Designing a minibinder for an S23 ribosomal protein

The starting design is a helical minibinder of 78 residues with no reliably predicted position on its target, an S23 ribosomal protein from Bacteroidota. All structures and binding effects here are computed, and none is measured.

Target sequence: MTKSFEEFEVYKKGILLAKLIFELVNNKPFEREFGFKDQIKRAVISITNNIAEGSEYNNNKQFIKYLKIAKGSCSEVRSMLILAKELELTSPLEIEKSYYLSIEISQNLSNFIKYLKTKM

Starting design: MIKLEELFELIKEQLKELLEKYDGSAINAFQNISDEQFDELMEIVKEEDPDEDEFEENYEDDFELFAAALESLEEEMQ

Predicted structure:
Amino acid sequence: MTKSFEEFEVYKKGILLAKLIFELVNNKPFEREFGFKDQIKRAVISITNNIAEGSEYNNNKQFIKYLKIAKGSCSEVRSMLILAKELELTSPLEIEKSYYLSIEISQNLSNFIKYLKTKM
Amino acid sequence: MIKLEELFELIKEQLKELLEKYDGSAINAFQNISDEQFDELMEIVKEEDPDEDEFEENYEDDFELFAAALESLEEEMQ
């Protein structure tokens, strides 16, 4: 039975990361950082959307293409978290969970791509 | 196929533990294996069959073997 994208660990972690990012940018230091909030929200949404979209093609080559896009969006989220910290819009403590989760998702995506390549 | 069975038996307990952690899902187990854990498991396989030169040249074949072993155990456990 083909596994639905909702059941992938990396998709579940992507949803959790999205929740953490939306909560982070709802805090007062981000109140007037409209561009930053918009961009990081788009990046984190792109992670889960690309995992879901890629999985529906029933084609490993296409799925890999979308997983690479998701990995790029994950890197964008991580870069923006570092930027928020350096601009003192947040603190290392406040982004700790999101930051390490983004690294974990990136590794999960890399391994997923490797797994799909074994099936080609 | 014969090598799959040998790989399976050599590291079966470790593969079972990995699968059980992720509800018996080979895809999820493979997603979450660390490079260190993977290297340790493949070293066990190499020591039992010391054809090391071919092993290094076929690194992606190692991933193929590992994925196949996880899937075989996944089927057995269902």

Mutations are always in the binder. Each variant is built from, and compared with, the working design, meaning the best one so far.

What does D49N do, in a binder loop whose contacts cannot yet be assigned? It is predicted to improve binding and enters the working design. The binder now takes up a defined position, although N49 makes no consistent contact with the target. The mutation removes a negative charge, but the contacts do not explain the gain.

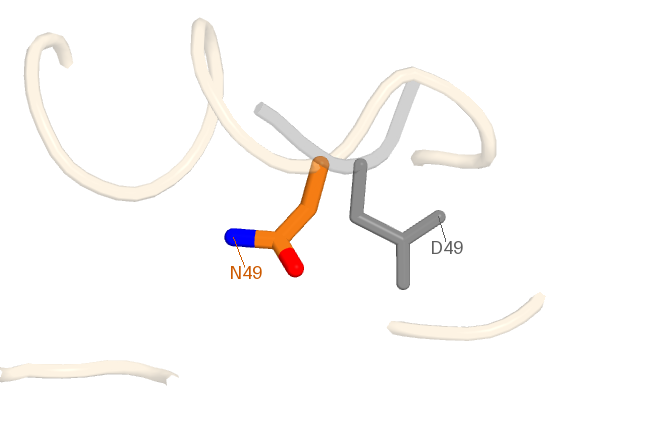
D49N is shown with the old side chain gray and the new one orange; target residues, blue in close-ups, are too distant to be drawn here. Here and below, any dashes link polar atoms that lie close in one sampled model; the text goes by what most predictions agree on, which may be fewer bonds.

What happens when I27L and E64D come together? In helix 2, I27 rests against target F8, F112 and Y115, while E64 in helix 5 meets target T118. The pair is predicted to impair binding greatly, and the binder loses its defined position. Different branching at 27 or shorter reach at 64 could spoil the fit, but their effects cannot be separated.

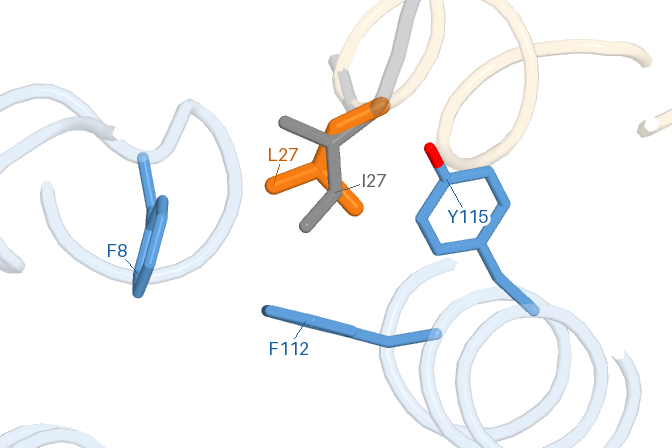
I27L is shown with target F8, F112 and Y115.

How does the design respond to F8L with N32S? The binder's F8, in helix 1, has no lasting target contact, and N32 in helix 2 hydrogen-bonds to target K13 and N108. Predicted binding improves, and both mutations are kept. L8 stays out of contact, S32 only grazes target E9 and N108, and binder F30 gains a contact with target K114. A smaller residue at 32 may let the helix settle better, though neither mutation is tested alone.

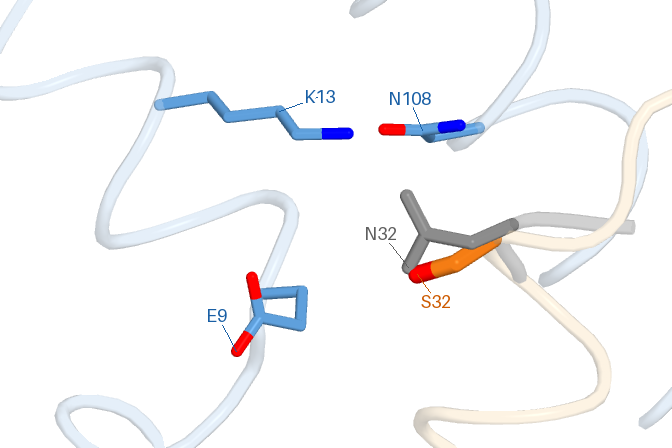
N32S is shown with target E9, K13 and N108.

What follows from I27A, which trims the side chain lying against target F8, F112 and Y115? This is predicted to impair binding, so I27 stays. A27 reaches only target Y115, and binder F30 loses target K114. Isoleucine probably fills a hydrophobic space among the aromatic rings that a methyl group leaves partly empty.

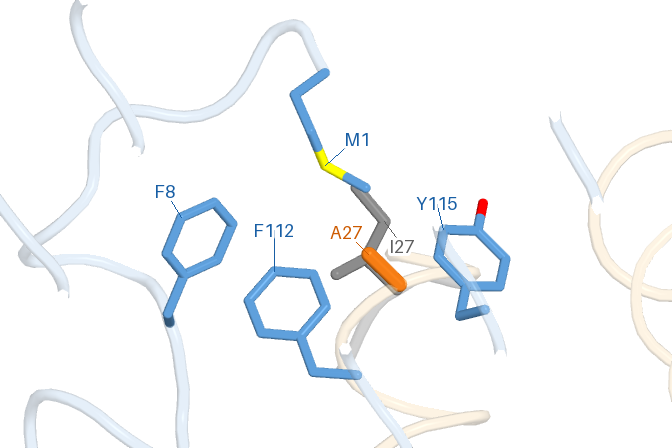
I27A appears beside target M1, F8, F112 and Y115.

Binder E71, in helix 5, forms a hydrogen bond with target Y115 and a salt bridge with target K119, so what does E71A do? It is predicted to impair binding severely, and no dependable placement remains. Alanine can make neither interaction, which suggests that the carboxylate helps anchor this helix.

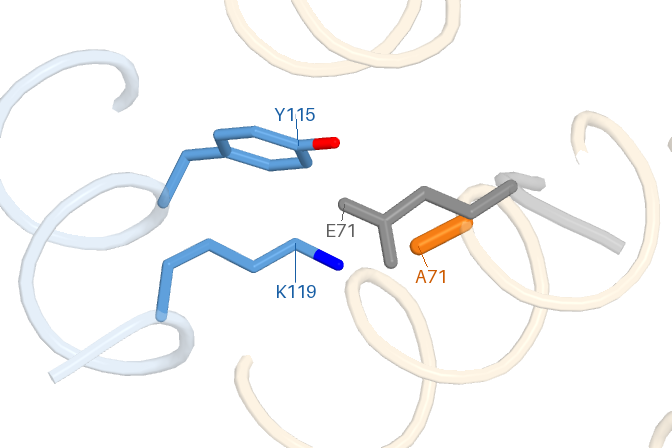
E71A is drawn with target Y115 and K119.

What about N28Y in helix 2? The asparagine hydrogen-bonds to the backbone of target E7 and E9 and lies against target F8 and E9. Binding is strongly impaired in the prediction, which no longer settles on a bound arrangement. A compact amide seems well suited to this stretch of backbone, where a bulky ring is unlikely to reproduce its hydrogen bonds.

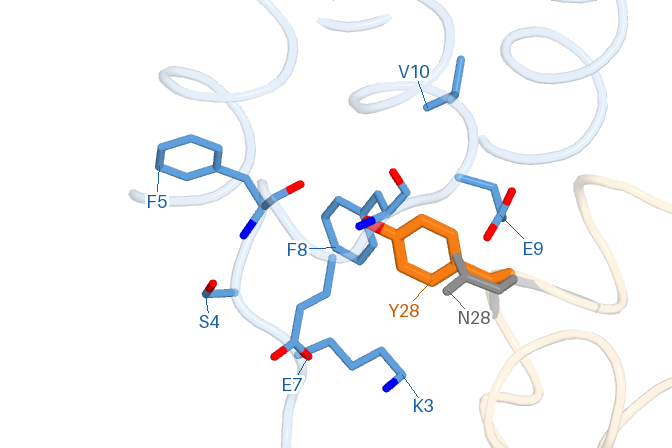
N28Y, overlaid on the earlier design's pose, is shown with target residues including E7, F8 and E9.

How does A67N fare, at a helix 5 position that sits against target Y115 and T118? It is predicted to impair binding and is dropped. N67 keeps the contact with target Y115 and hydrogen-bonds to target T118, but binder N28 loses target F8 and binder F30 loses its packing with target N111. The larger side chain may shift the binder enough to cost more than the new bond provides.

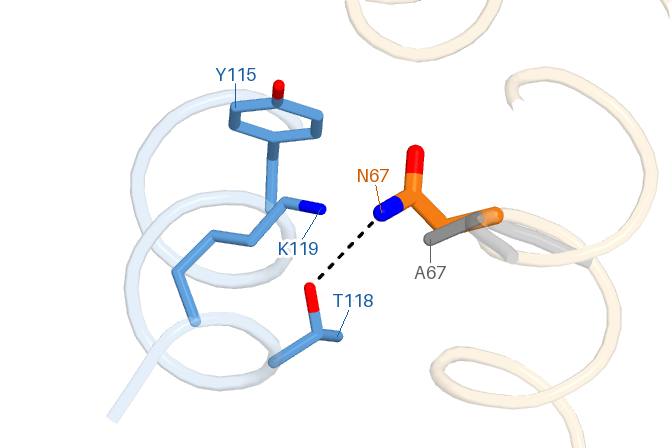
A67N is shown with target Y115, T118 and K119.

What comes of combining N28I with F63Y? N28 bonds to the target backbone at E7 and E9, and F63 in helix 5 leans on target K114. Together they are predicted to impair binding greatly, leaving the binder's position uncertain. Isoleucine has no side-chain group for hydrogen bonding, a plausible cause, but the added hydroxyl at 63 may also contribute.

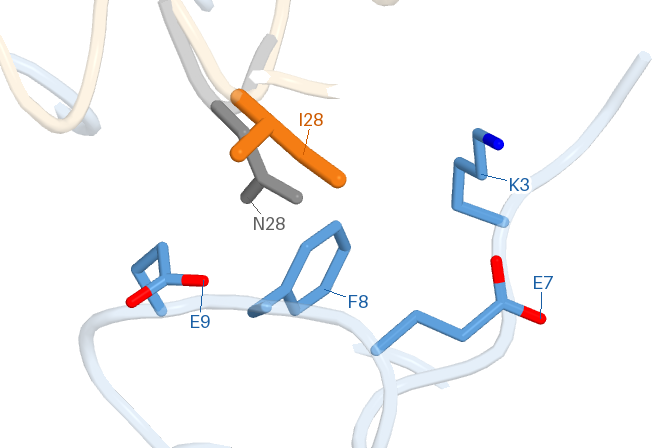
N28I appears with target K3, E7, F8 and E9.

And F30M with A67D? The F30 ring in helix 2 contacts target N111, K114 and Y115, while A67 contacts target Y115 and T118. Predicted binding is much impaired, with no trustworthy placement. Methionine gives up a flat aromatic surface, and aspartate brings charge into a snug spot, so either or both could be responsible.

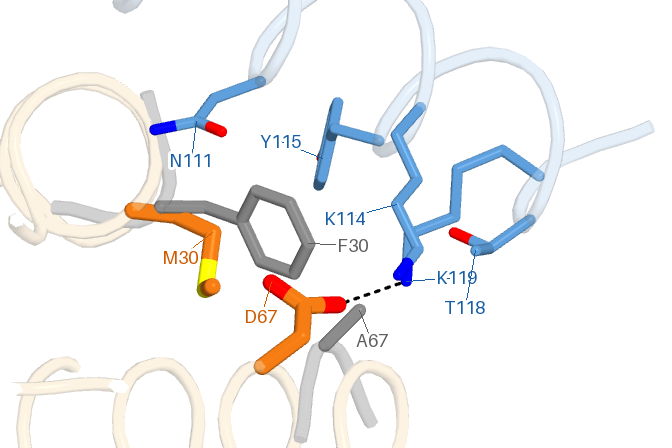
A67D and F30M are drawn with target N111, K114, Y115, T118 and K119.

What is the effect of Q31K in helix 2? The glutamine hydrogen-bonds to the backbone of target E9 and V10 and nestles against target V10 and F112, while its own backbone bonds to target N108 and N111. The mutation is predicted to impair binding sharply, and the binder cannot be placed reliably. An amide both donates and accepts hydrogen bonds, whereas lysine only donates and carries a charge that is probably costly to bury here.

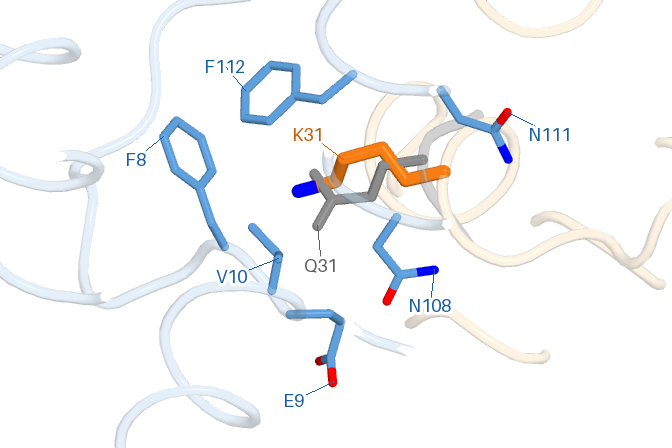
Q31K is shown among target F8, E9, V10, N108, N111 and F112.

Binder Y22, in helix 1, lies against target E9, so how does Y22A turn out? It is predicted to impair binding. A22 has no persistent contact, and although binder E71 gains packing with target Y115, binder N28, F30 and A67 lose contacts with target F8, K114 and T118, respectively. The tyrosine may steady the seating of the whole interface.

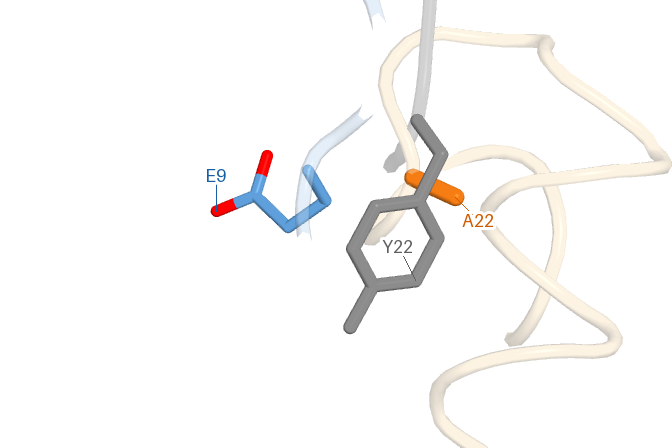
Y22A is drawn next to target E9.

What does F30P do in place of the ring that meets target N111, K114 and Y115? The prediction is for heavily impaired binding, without a settled position. Proline removes the aromatic surface and lacks the backbone NH used in helical hydrogen bonding, so it may disturb both the packing and the shape of helix 2.

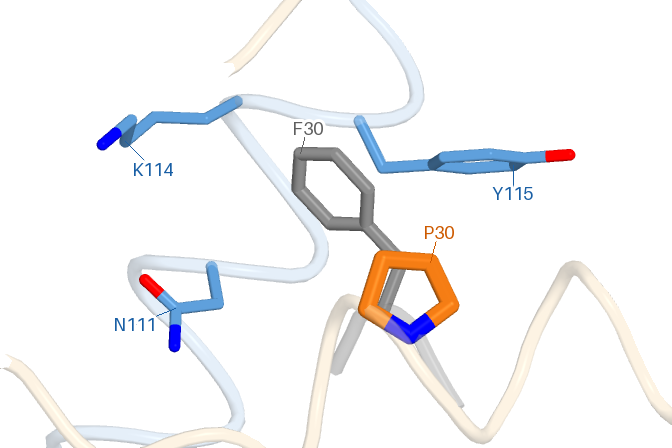
F30P is shown with target N111, K114 and Y115.

How do S25D and I27A behave together? S25, in a loop, touches target K3, and I27 contacts target F8, F112 and Y115. This variant is predicted to impair binding. D25 forms no stable contact despite the nearby lysine, A27 retains only target Y115, and binder N28 loses target F8. Since I27A is unfavorable alone, it could account for the result, and the part played by S25D is unclear.

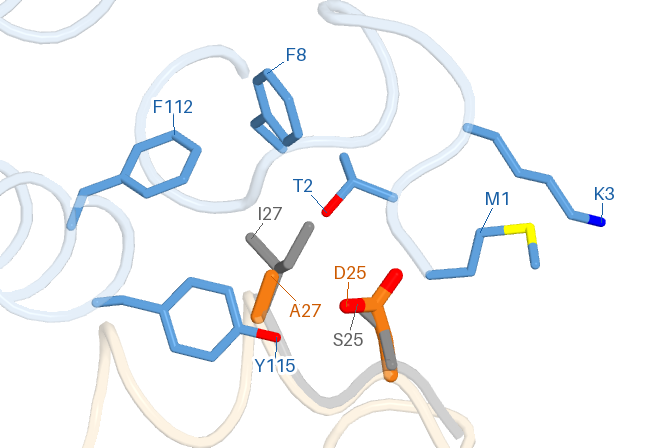
I27A and S25D appear with target M1, T2, K3, F8, F112 and Y115.

What if E71V puts a branched, hydrophobic residue where glutamate bonds to target Y115 and K119? It is predicted to impair binding greatly, and the defined placement disappears. Valine fares much as alanine does, supporting the inference that this position depends on the reach and polar interactions of glutamate.

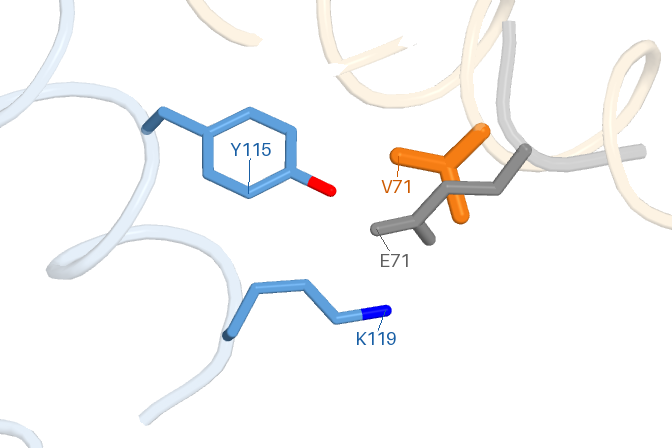
E71V is shown with target Y115 and K119.

What does S25K do at the loop position touching target K3? Predicted binding is impaired, and serine stays. K25 only brushes target T2 and E7, while binder A67 loses target T118. Neither charged replacement keeps the contact with target K3, so a small neutral residue may fit this loop better.

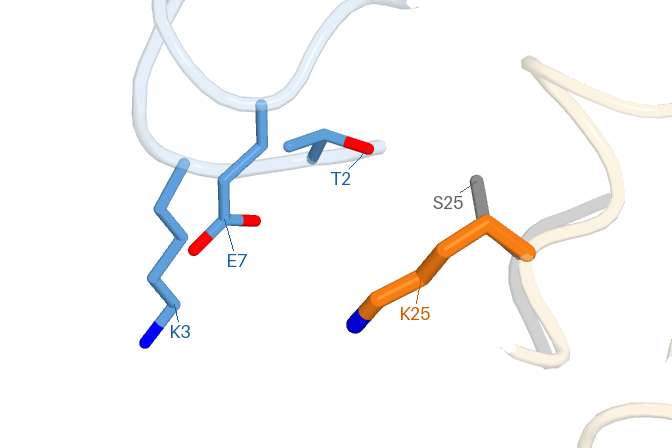
S25K is drawn with target T2, K3 and E7.

What results from E17D, which shortens a helix 1 side chain that has no regular target contact? It is predicted to improve binding greatly and joins the working design. D17 also makes no steady contact, but binder F38 in helix 3 now rests against target N111. A subtle adjustment among the binder's helices is possible, though the contacts do not explain the size of the gain.

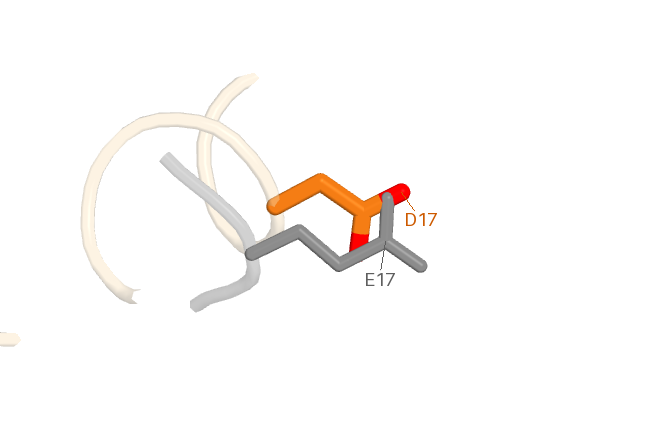
E17D is shown with no target residue near enough to be drawn.

How does N28R fare, replacing the amide bonded to the backbone of target E7 and E9? It is predicted to impair binding severely, with no clear bound position. Although those target residues are acidic, the hydrogen bonds go to their backbone, so the length and geometry of asparagine probably matter more than an opposite charge.

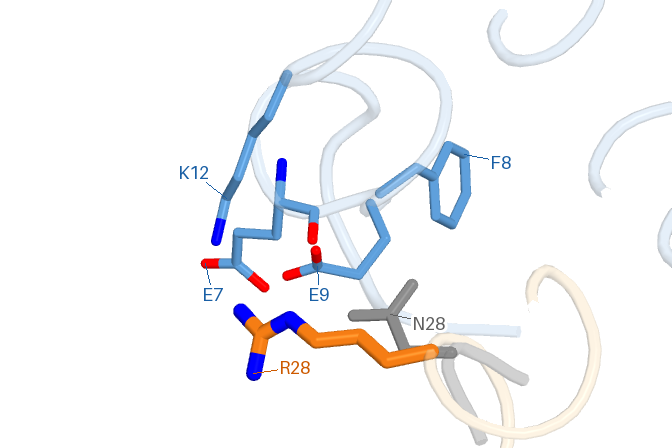
N28R, overlaid on the earlier design's pose, is shown with target E7, F8, E9 and K12.

What happens with S32Y and A67L? In the working design, S32 lightly touches target N108 and N111, and A67 sits against target Y115 and T118. The combination is predicted to impair binding strongly, and no reliable arrangement emerges. Both mutations enlarge small residues at the interface, making crowding a likely cause, though it cannot be assigned to either site.

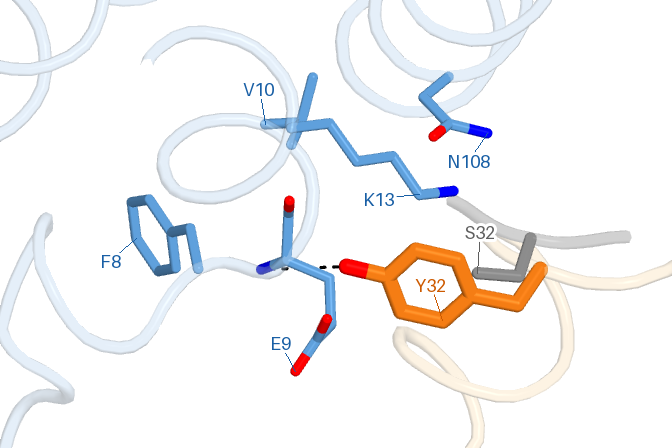
S32Y appears with target F8, E9, V10, K13 and N108.

What do F30L and E64Q do together? F30 lies against target N111, K114 and Y115 and bonds through its backbone to target N111, while E64 meets target T118. They are predicted to impair binding greatly and are not kept. L30 retains only target Y115, whereas Q64 still meets target T118. Binder F63 gains target N111 and Y115, but binder F38 loses target N111 and binder A67 loses target T118. The pattern points toward the missing ring at 30, although a contribution from E64Q cannot be excluded.

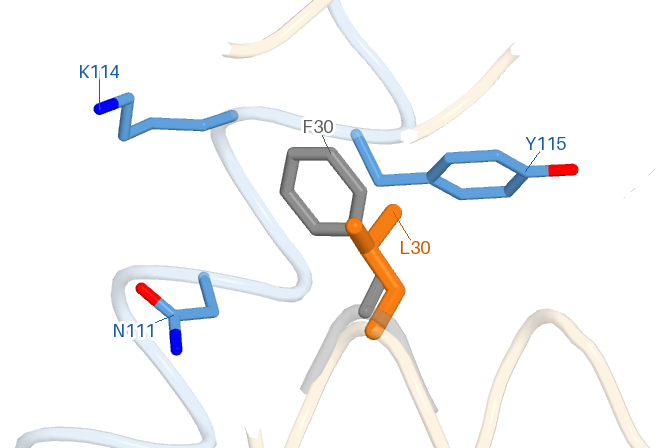
F30L is shown with target N111, K114 and Y115.

The best design overall carries F8L, E17D, N32S and D49N. It is predicted to bind far better than the starting design, and its interface is modelled with confidence.

Final design: MIKLEELLELIKEQLKDLLEKYDGSAINAFQSISDEQFDELMEIVKEENPDEDEFEENYEDDFELFAAALESLEEEMQ

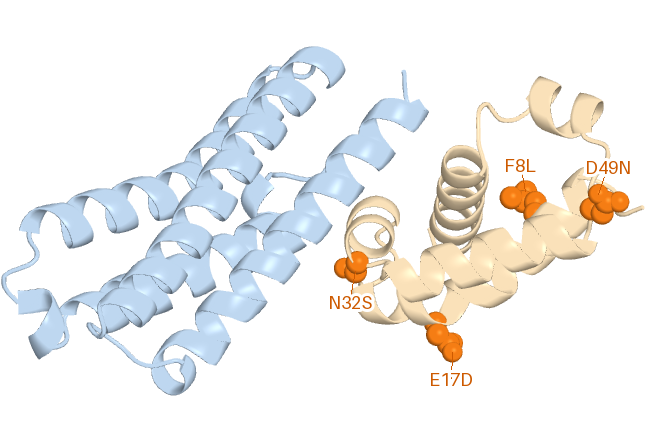
The final complex is shown with the target pale blue, the binder pale orange and the side chains that differ from the start as orange spheres.

The predictions favor a binder that holds this target mainly through helices 2 and 5. In helix 2, they favor isoleucine at 27 against target F8, F112 and Y115, and phenylalanine at 30 against target N111, K114 and Y115. Neutral amides suit 28 and 31, with asparagine bonding to the target backbone at E7 and E9, and glutamine at V10. In helix 5, they favor a small alanine at 67 and a glutamate at 71 that reaches target Y115 and K119, with binder F63 and E64 contacting target K114 and T118.

Around this core, the favored design has tyrosine at 22 and small serines at 25 and 32. Binder I33 and F38 engage target N111, and binder D35 hydrogen-bonds to target Q107, though no variant tests these positions.

The predictions argue against trimming the residues at 22 and 27, replacing the amides at 28 and 31, or removing the carboxylate at 71. They also disfavor losing the ring at 30 or enlarging 67, partly on the evidence of paired mutations. The predicted gains come from modest changes outside the interface or at its edge, with the core side chains left in place.